Side-chain changes in a minibinder against a RelE/ParE family toxin

The starting design is an 80-residue minibinder that lays its first and third helices across a mostly helical face of its target, a bacterial RelE/ParE family toxin from a type II toxin-antitoxin system. All structures and binding changes described here are computational predictions, not laboratory measurements.

Target sequence: MNIKILPIANDDLLNGYQFYEQQKKGLGSYFLDSLFSDVDSLLIYHGTHLILFGKYYRLLSKRFPFAIYYTVKDGEIIIYAVLDCRKEPAWIESRFD

Starting binder sequence: SHWKSRARLIINLARNLTEESFKKLGKPSKKIEKLFNDAVKAYKDYVGEKEPNPKLHAKMDEAIKKALDEIMKVLKLLNQ

The two are predicted to dock like this:
Amino acid sequence: MNIKILPIANDDLLNGYQFYEQQKKGLGSYFLDSLFSDVDSLLIYHGTHLILFGKYYRLLSKRFPFAIYYTVKDGEIIIYAVLDCRKEPAWIESRFD
Amino acid sequence: SHWKSRARLIINLARNLTEESFKKLGKPSKKIEKLFNDAVKAYKDYVGEKEPNPKLHAKMDEAIKKALDEIMKVLKLLNQ
């Protein structure tokens, strides 16, 4: 089982990193550690989360108000988006058409 | 979660974003390349230990921060 992060989800992670790092030195690093701990948990818990937007599992981050949206296909866990849960619902839906 | 696995995912993020920045620039950036290589060295030092070493973890975090900050300048500039 492999984890693949799509380019747009890498951009999401970078944006989240900068958002927290500008608030406090080191908080961006803590954000990445926490989010990747959540992502790593998918090696065990993939497919056990709620499905939204027709086909995307949503993993809620343990320590940050973020959600990780993923699918499982052909032995891969594919991360499509890493989004702030406080964003407007319509904006979040627009990431998945 | 295993701390080495998390560190690997973080260095992979930095690599993918470095490559994205080069694609958007149309060429490699020597500054970003150096900062990413520094982060790789700090990553290797950190995961080369038997147990998580807080000083090496902090050094990896600092190296990652420097690379990501420079990458963000490139990505923000091109998106404006």

On the binder's first helix, Arg6, Leu9, Ile10 and Leu13 surround target Phe36, which is flanked by the acidic Asp33 and Asp40. On its third helix, Lys65, Leu68 and Met72 cover target Leu14, Tyr17, Gln18 and Glu21. Every mutation is in the binder, and each variant is built on and compared with the baseline, the best design so far.

The first variant changes arginine 6 to serine and lysine 65 to tyrosine. Arg6 lies against target Phe36 and Ser37, and Lys65 against target Tyr17 and Glu21. Predicted affinity is far lower. No reliable bound structure emerges, so contacts cannot show which mutation is responsible.

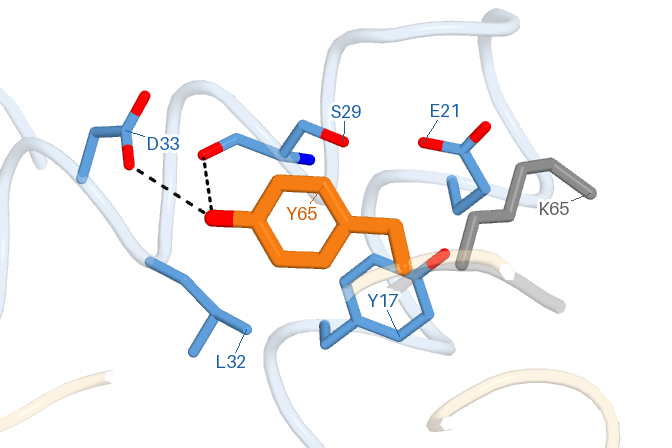
Lysine 65 to tyrosine near target Tyr17 and Glu21, with the old side chain gray, the new one orange and target residues blue. The close-ups each come from a single predicted structure, whose polar contacts are dashed; the discussion ignores those that don't recur across predictions.

Next, arginine 6 to tyrosine, beside target Phe36 and Ser37, is paired with histidine 2 to aspartate, where His2 only grazes target Asp40. This variant ranks far worse and cannot be placed with confidence. The tyrosine may be too bulky, or target Asp40 may repel the new aspartate.

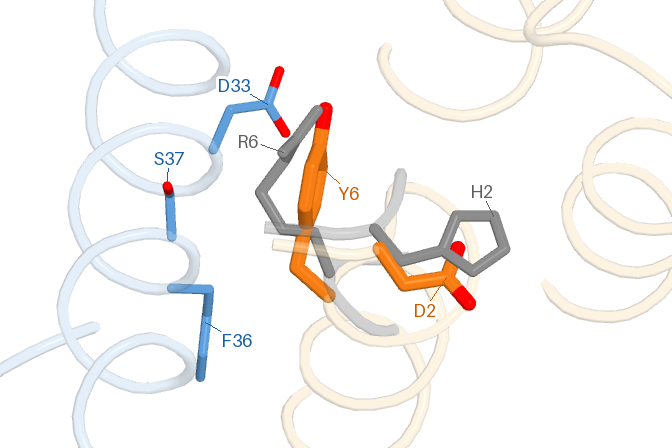
Arginine 6 to tyrosine and histidine 2 to aspartate, with target Asp33, Phe36 and Ser37.

Serine 5 to arginine replaces a hydrogen-bond partner of target Asp40, while lysine 65 to arginine alters the residue against target Tyr17 and Glu21. The pair is predicted to strengthen binding, and both enter the baseline. Arg5 forms a salt bridge with target Asp40 and reaches Leu43, whereas Arg65 keeps the old contacts and sits near the like-charged target Lys25. The salt bridge is the likelier source of the gain, though neither mutation is tested alone.

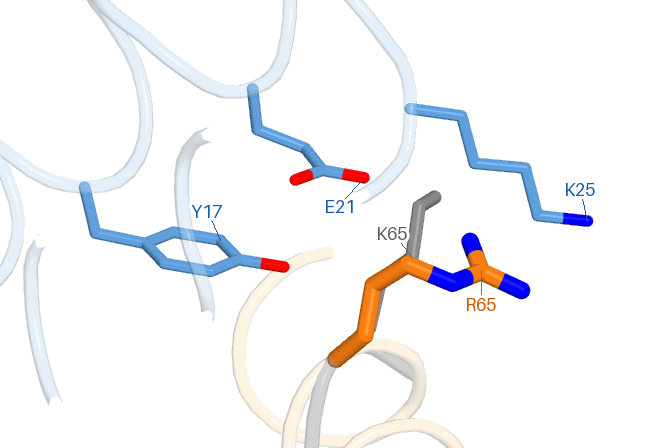
Lysine 65 to arginine beside target Tyr17, Glu21 and Lys25.

Arginine 5 to proline and leucine 68 to proline change that salt-bridging residue and one resting on target Leu14 and Tyr17. The modelled interface deteriorates sharply, leaving no dependable arrangement. Proline lacks the backbone hydrogen that a helix needs, so both helices are probably disturbed.

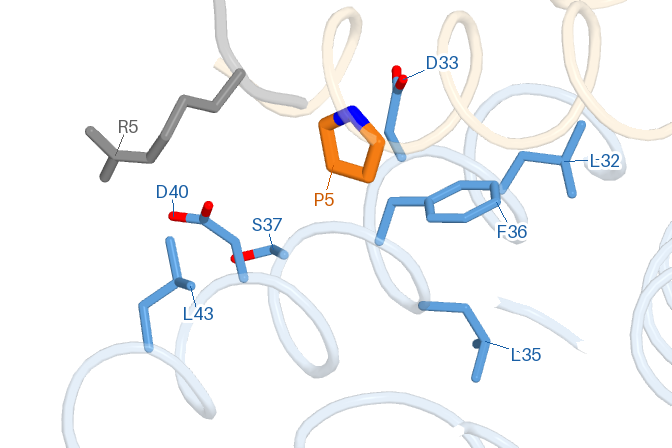
Arginine 5 to proline, overlaid on the earlier design's pose near target Phe36, Asp40 and Leu43.

Another variant combines leucine 13 to proline with leucine 17 to tyrosine. Binder Leu13 sits among target Asn10, Leu13, Leu32 and Phe36, and Leu17 meets target Asn10 and Leu14. Predicted affinity is much lower, and the binder's placement is uncertain. A proline in the middle of the binding helix is a plausible cause, although the tyrosine could also crowd its neighbors.

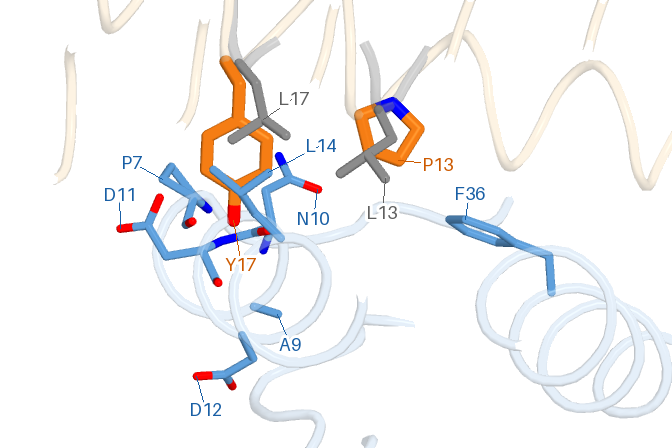
Leucine 13 to proline and leucine 17 to tyrosine, superimposed on the earlier pose with target Asn10, Leu14 and Phe36.

Binder Ile10 touches target Asp33 and Phe36, and Met72 touches target Leu14 and Gln18. Mutating isoleucine 10 to tryptophan and methionine 72 to asparagine is predicted to weaken binding greatly. Trp10 extends to target Ser29 and Leu32, and Asn72 hydrogen-bonds to target Gln18. However, binder His57 loses its hydrogen bond to target Asp33, and binder Asp61 leaves target Ser29, suggesting that the large ring displaces part of the third helix.

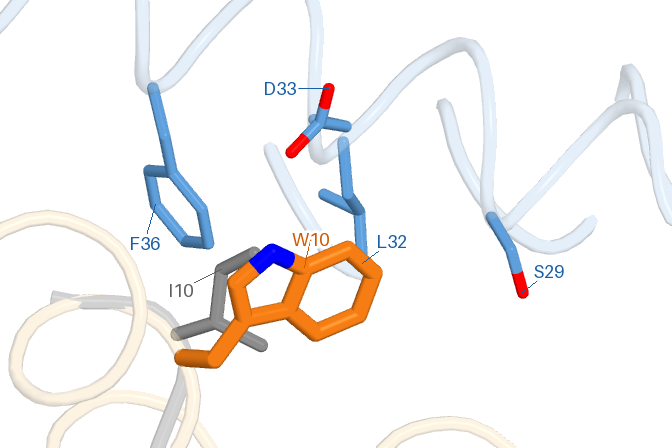
Isoleucine 10 to tryptophan among target Ser29, Leu32, Asp33 and Phe36.

Histidine 57 to asparagine and leucine 68 to glycine alter, respectively, the hydrogen-bond partner of target Asp33 and the residue covering target Leu14 and Tyr17. The variant ranks far worse, with no trustworthy model of the complex. Glycine removes the nonpolar side chain and tends to loosen helices, which may contribute.

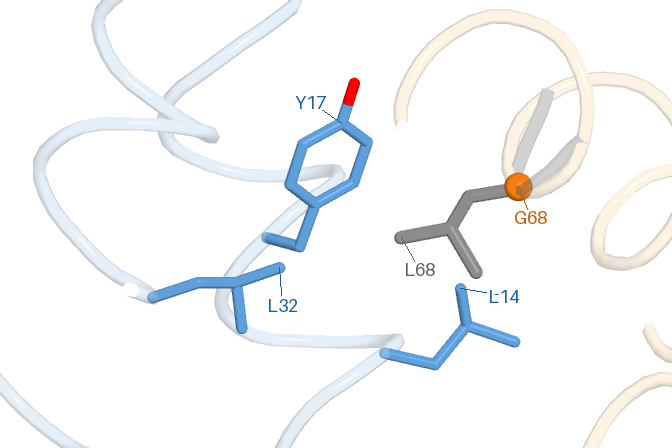
Leucine 68 to glycine, laid over the earlier pose beside target Leu14, Tyr17 and Leu32.

Leucine 9 to tyrosine comes with methionine 72 to tyrosine. In the baseline, Leu9 contacts target Ile3 and Phe36, and Met72 target Leu14 and Gln18. The modelled interface improves greatly, and both tyrosines are carried forward. Each keeps its predecessor's partners, and Tyr9 adds a hydrogen bond to target Asp40. Salt bridges also appear from binder Arg6 to target Asp33 and from binder Glu62 to target Lys25. Tyrosine probably suits such sites, where nonpolar surface borders polar groups.

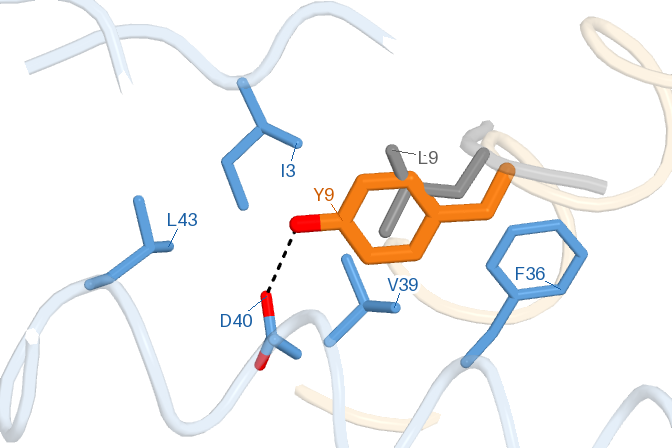
Leucine 9 to tyrosine with target Ile3, Phe36 and Asp40.

Binder Arg6 now pairs with target Asp33 and touches Ser37, while Ile10 rests on target Leu32 and Phe36. Changing arginine 6 to valine and isoleucine 10 to lysine is predicted to boost binding greatly, giving a new baseline. Val6 settles against target Phe36, and Lys10 takes over the salt bridge while preserving the isoleucine's packing. Compact, nonpolar valine may fit beside the target's ring better than arginine, serine or tyrosine does.

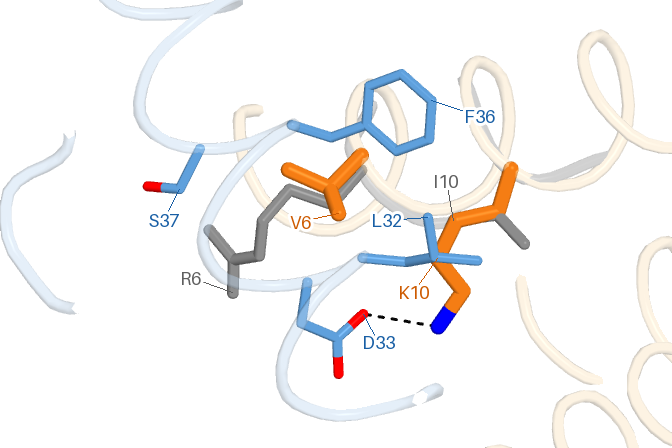
Arginine 6 to valine and isoleucine 10 to lysine beside target Leu32, Asp33, Phe36 and Ser37.

The next mutations are aspartate 69 to glycine and lysine 76 to threonine. Asp69 now only brushes target Gln18, while Lys76 makes a salt bridge to target Asp11 and a hydrogen bond to Asn15. Predicted affinity is about the same, so the baseline stays. Thr76 has no lasting contact with the target, suggesting that these peripheral polar links contribute little.

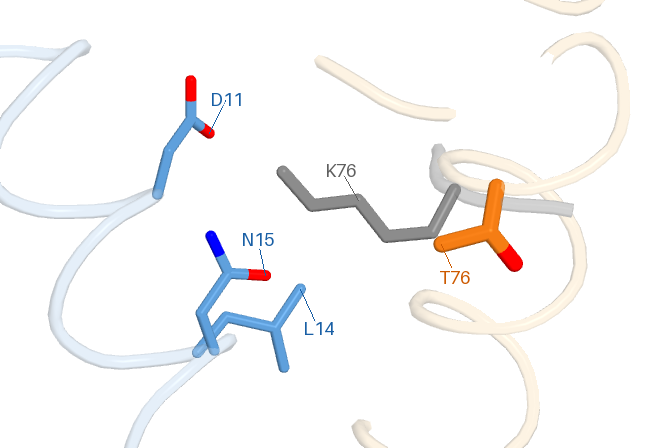
Lysine 76 to threonine near target Asp11, Leu14 and Asn15.

Arginine 5 to tyrosine, at target Asp40 and Leu43, is combined with leucine 68 to threonine, at target Leu14 and Tyr17. This variant ranks far worse and finds no convincing position on the target. Tyrosine cannot form the salt bridge and threonine offers less nonpolar surface, so either could be responsible.

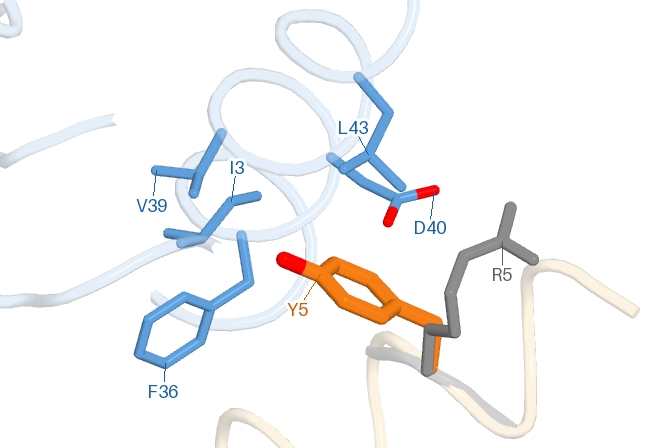
Arginine 5 to tyrosine, overlaid on the earlier pose with target Phe36, Asp40 and Leu43.

Tyrosine 9 to methionine and lysine 10 to tryptophan replace residues that touch target Phe36 and bond to its neighbors Asp40 and Asp33, respectively. The modelled interface deteriorates severely. Met9 lacks the hydrogen bond to target Asp40, and Trp10 trades the salt bridge for a hydrogen bond. Binder His57 and Asp61 lose the same contacts as in the earlier tryptophan variant, again pointing to excess bulk at position 10.

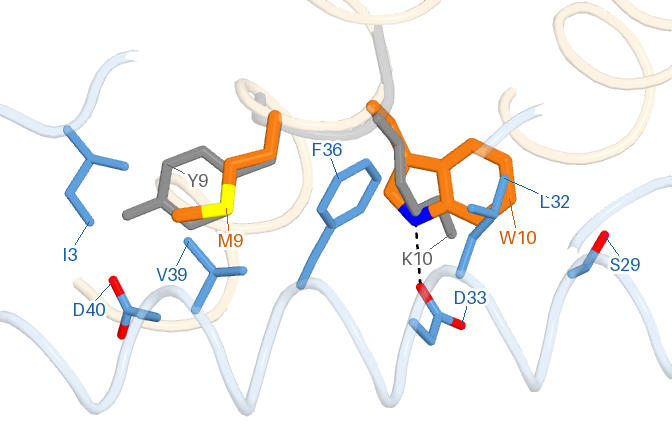
Tyrosine 9 to methionine and lysine 10 to tryptophan with target Ser29, Asp33, Phe36 and Asp40.

Lysine 10 to isoleucine and lysine 76 to serine change the salt-bridge partners of target Asp33 and Asp11. The variant ranks about level with the baseline and is not kept. Ile10 lies against target Leu32, Asp33 and Phe36, while Ser76 makes no consistent contact. Since isoleucine serves about as well as lysine, the earlier gain probably owes more to Val6 than to Lys10.

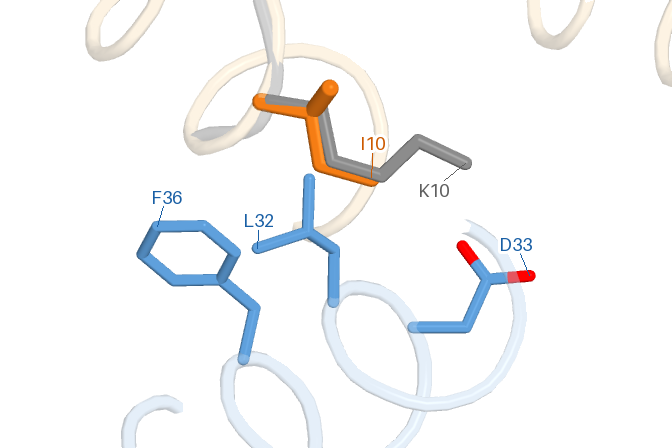
Lysine 10 to isoleucine beside target Leu32, Asp33 and Phe36.

Leucine 13 to phenylalanine, amid target Asn10, Leu13, Leu32 and Phe36, accompanies glutamate 49 to lysine, at a loop position with no regular target partner. Predicted affinity hardly changes, and the baseline stands. Phe13 additionally reaches target Leu14, but binder Lys10, Leu17 and Leu68 each give up some packing, so gains and losses may cancel. Lys49 remains unengaged.

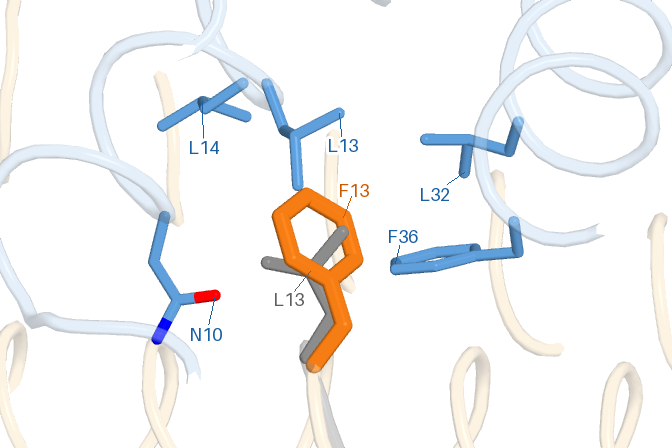
Leucine 13 to phenylalanine among target Asn10, Leu13, Leu14, Leu32 and Phe36.

In the baseline, binder His2 hydrogen-bonds to target Ser37 and Asp40, and Asn16 skims target Asn10. Histidine 2 to serine with asparagine 16 to aspartate leaves the ranking essentially unchanged, and neither is retained. Ser2 loses those bonds, while Asp16 gains one to target Asn10. The effects may offset each other, or both may be small.

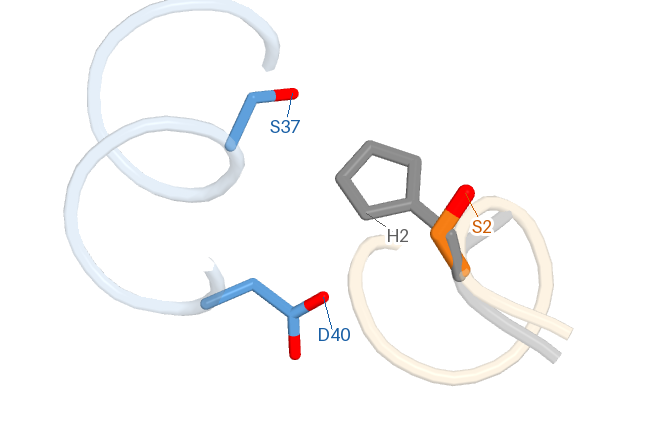
Histidine 2 to serine near target Ser37 and Asp40.

Histidine 2 to tyrosine, beside target Ser37 and Asp40, is paired with lysine 76 to leucine, beside target Asp11 and Asn15. Predicted binding holds steady, as does the baseline. Tyr2 keeps the hydrogen bond to target Ser37 only, Leu76 finds no stable partner, and binder His57 loses its bond to target Asp33. The lost links thus appear dispensable.

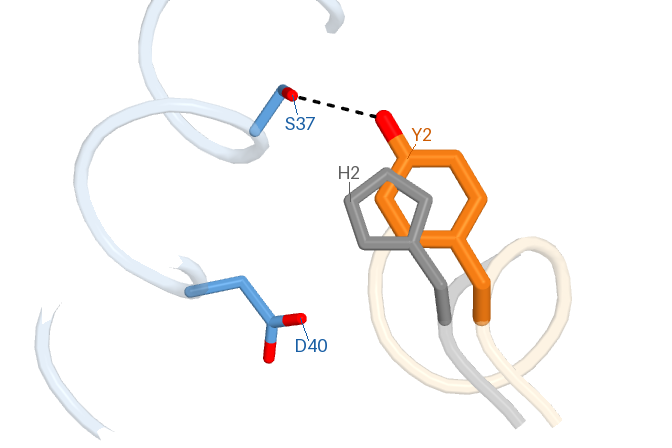
Histidine 2 to tyrosine with target Ser37 and Asp40.

Aspartate 61 to histidine changes a residue touching target Ser29 near the like-charged Asp33, and tyrosine 72 to histidine changes the ring on target Leu14 and Gln18. Together they are predicted to diminish binding. His61 hydrogen-bonds to target Ser29 and His72 keeps the tyrosine's partners, so their contacts do not readily explain the decline. The smaller, more polar ring may cover target Leu14 less well.

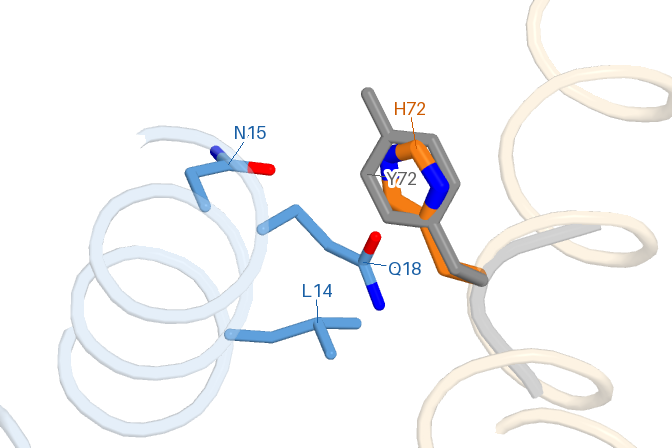
Tyrosine 72 to histidine beside target Leu14, Asn15 and Gln18.

The best design overall carries Arg5, Val6, Tyr9, Lys10, Arg65 and Tyr72. It ranks far better than the start, and its interface is predicted with confidence.

Final binder sequence: SHWKRVARYKINLARNLTEESFKKLGKPSKKIEKLFNDAVKAYKDYVGEKEPNPKLHAKMDEAIRKALDEIYKVLKLLNQ

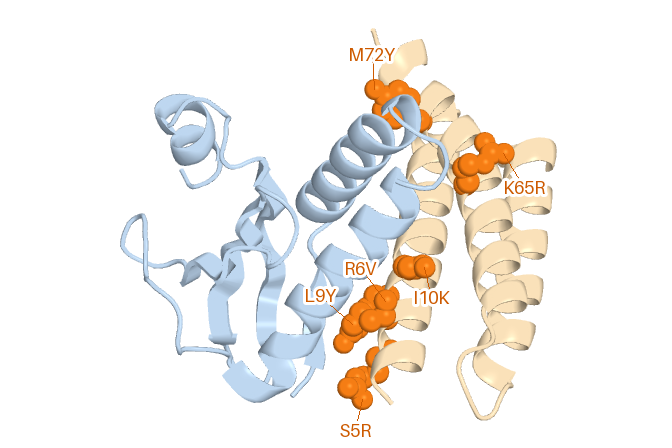
The final complex, with the target pale blue, the binder pale orange and side chains that differ from the start as orange spheres.

Against this target, the predictions favor nonpolar packing around target Phe36, bordered by partners for target Asp40. On the binder's first helix, that means arginine at position 5, compact valine at 6, tyrosine at 9, lysine or isoleucine at 10, and leucine or phenylalanine at 13, with leucine retained at 17. On the third helix, they favor leucine at 68 and tyrosine at 72 to cover target Leu14, Tyr17 and Gln18. Binder positions 2 and 76 tolerate several side chains despite their polar contacts.

The predictions disfavor proline in the binding helices, tryptophan at 10, serine or tyrosine at 6, and small or polar residues at 68. Because the mutations come in pairs, these preferences are inferences, best supported where a pattern recurs, as at positions 10 and 68.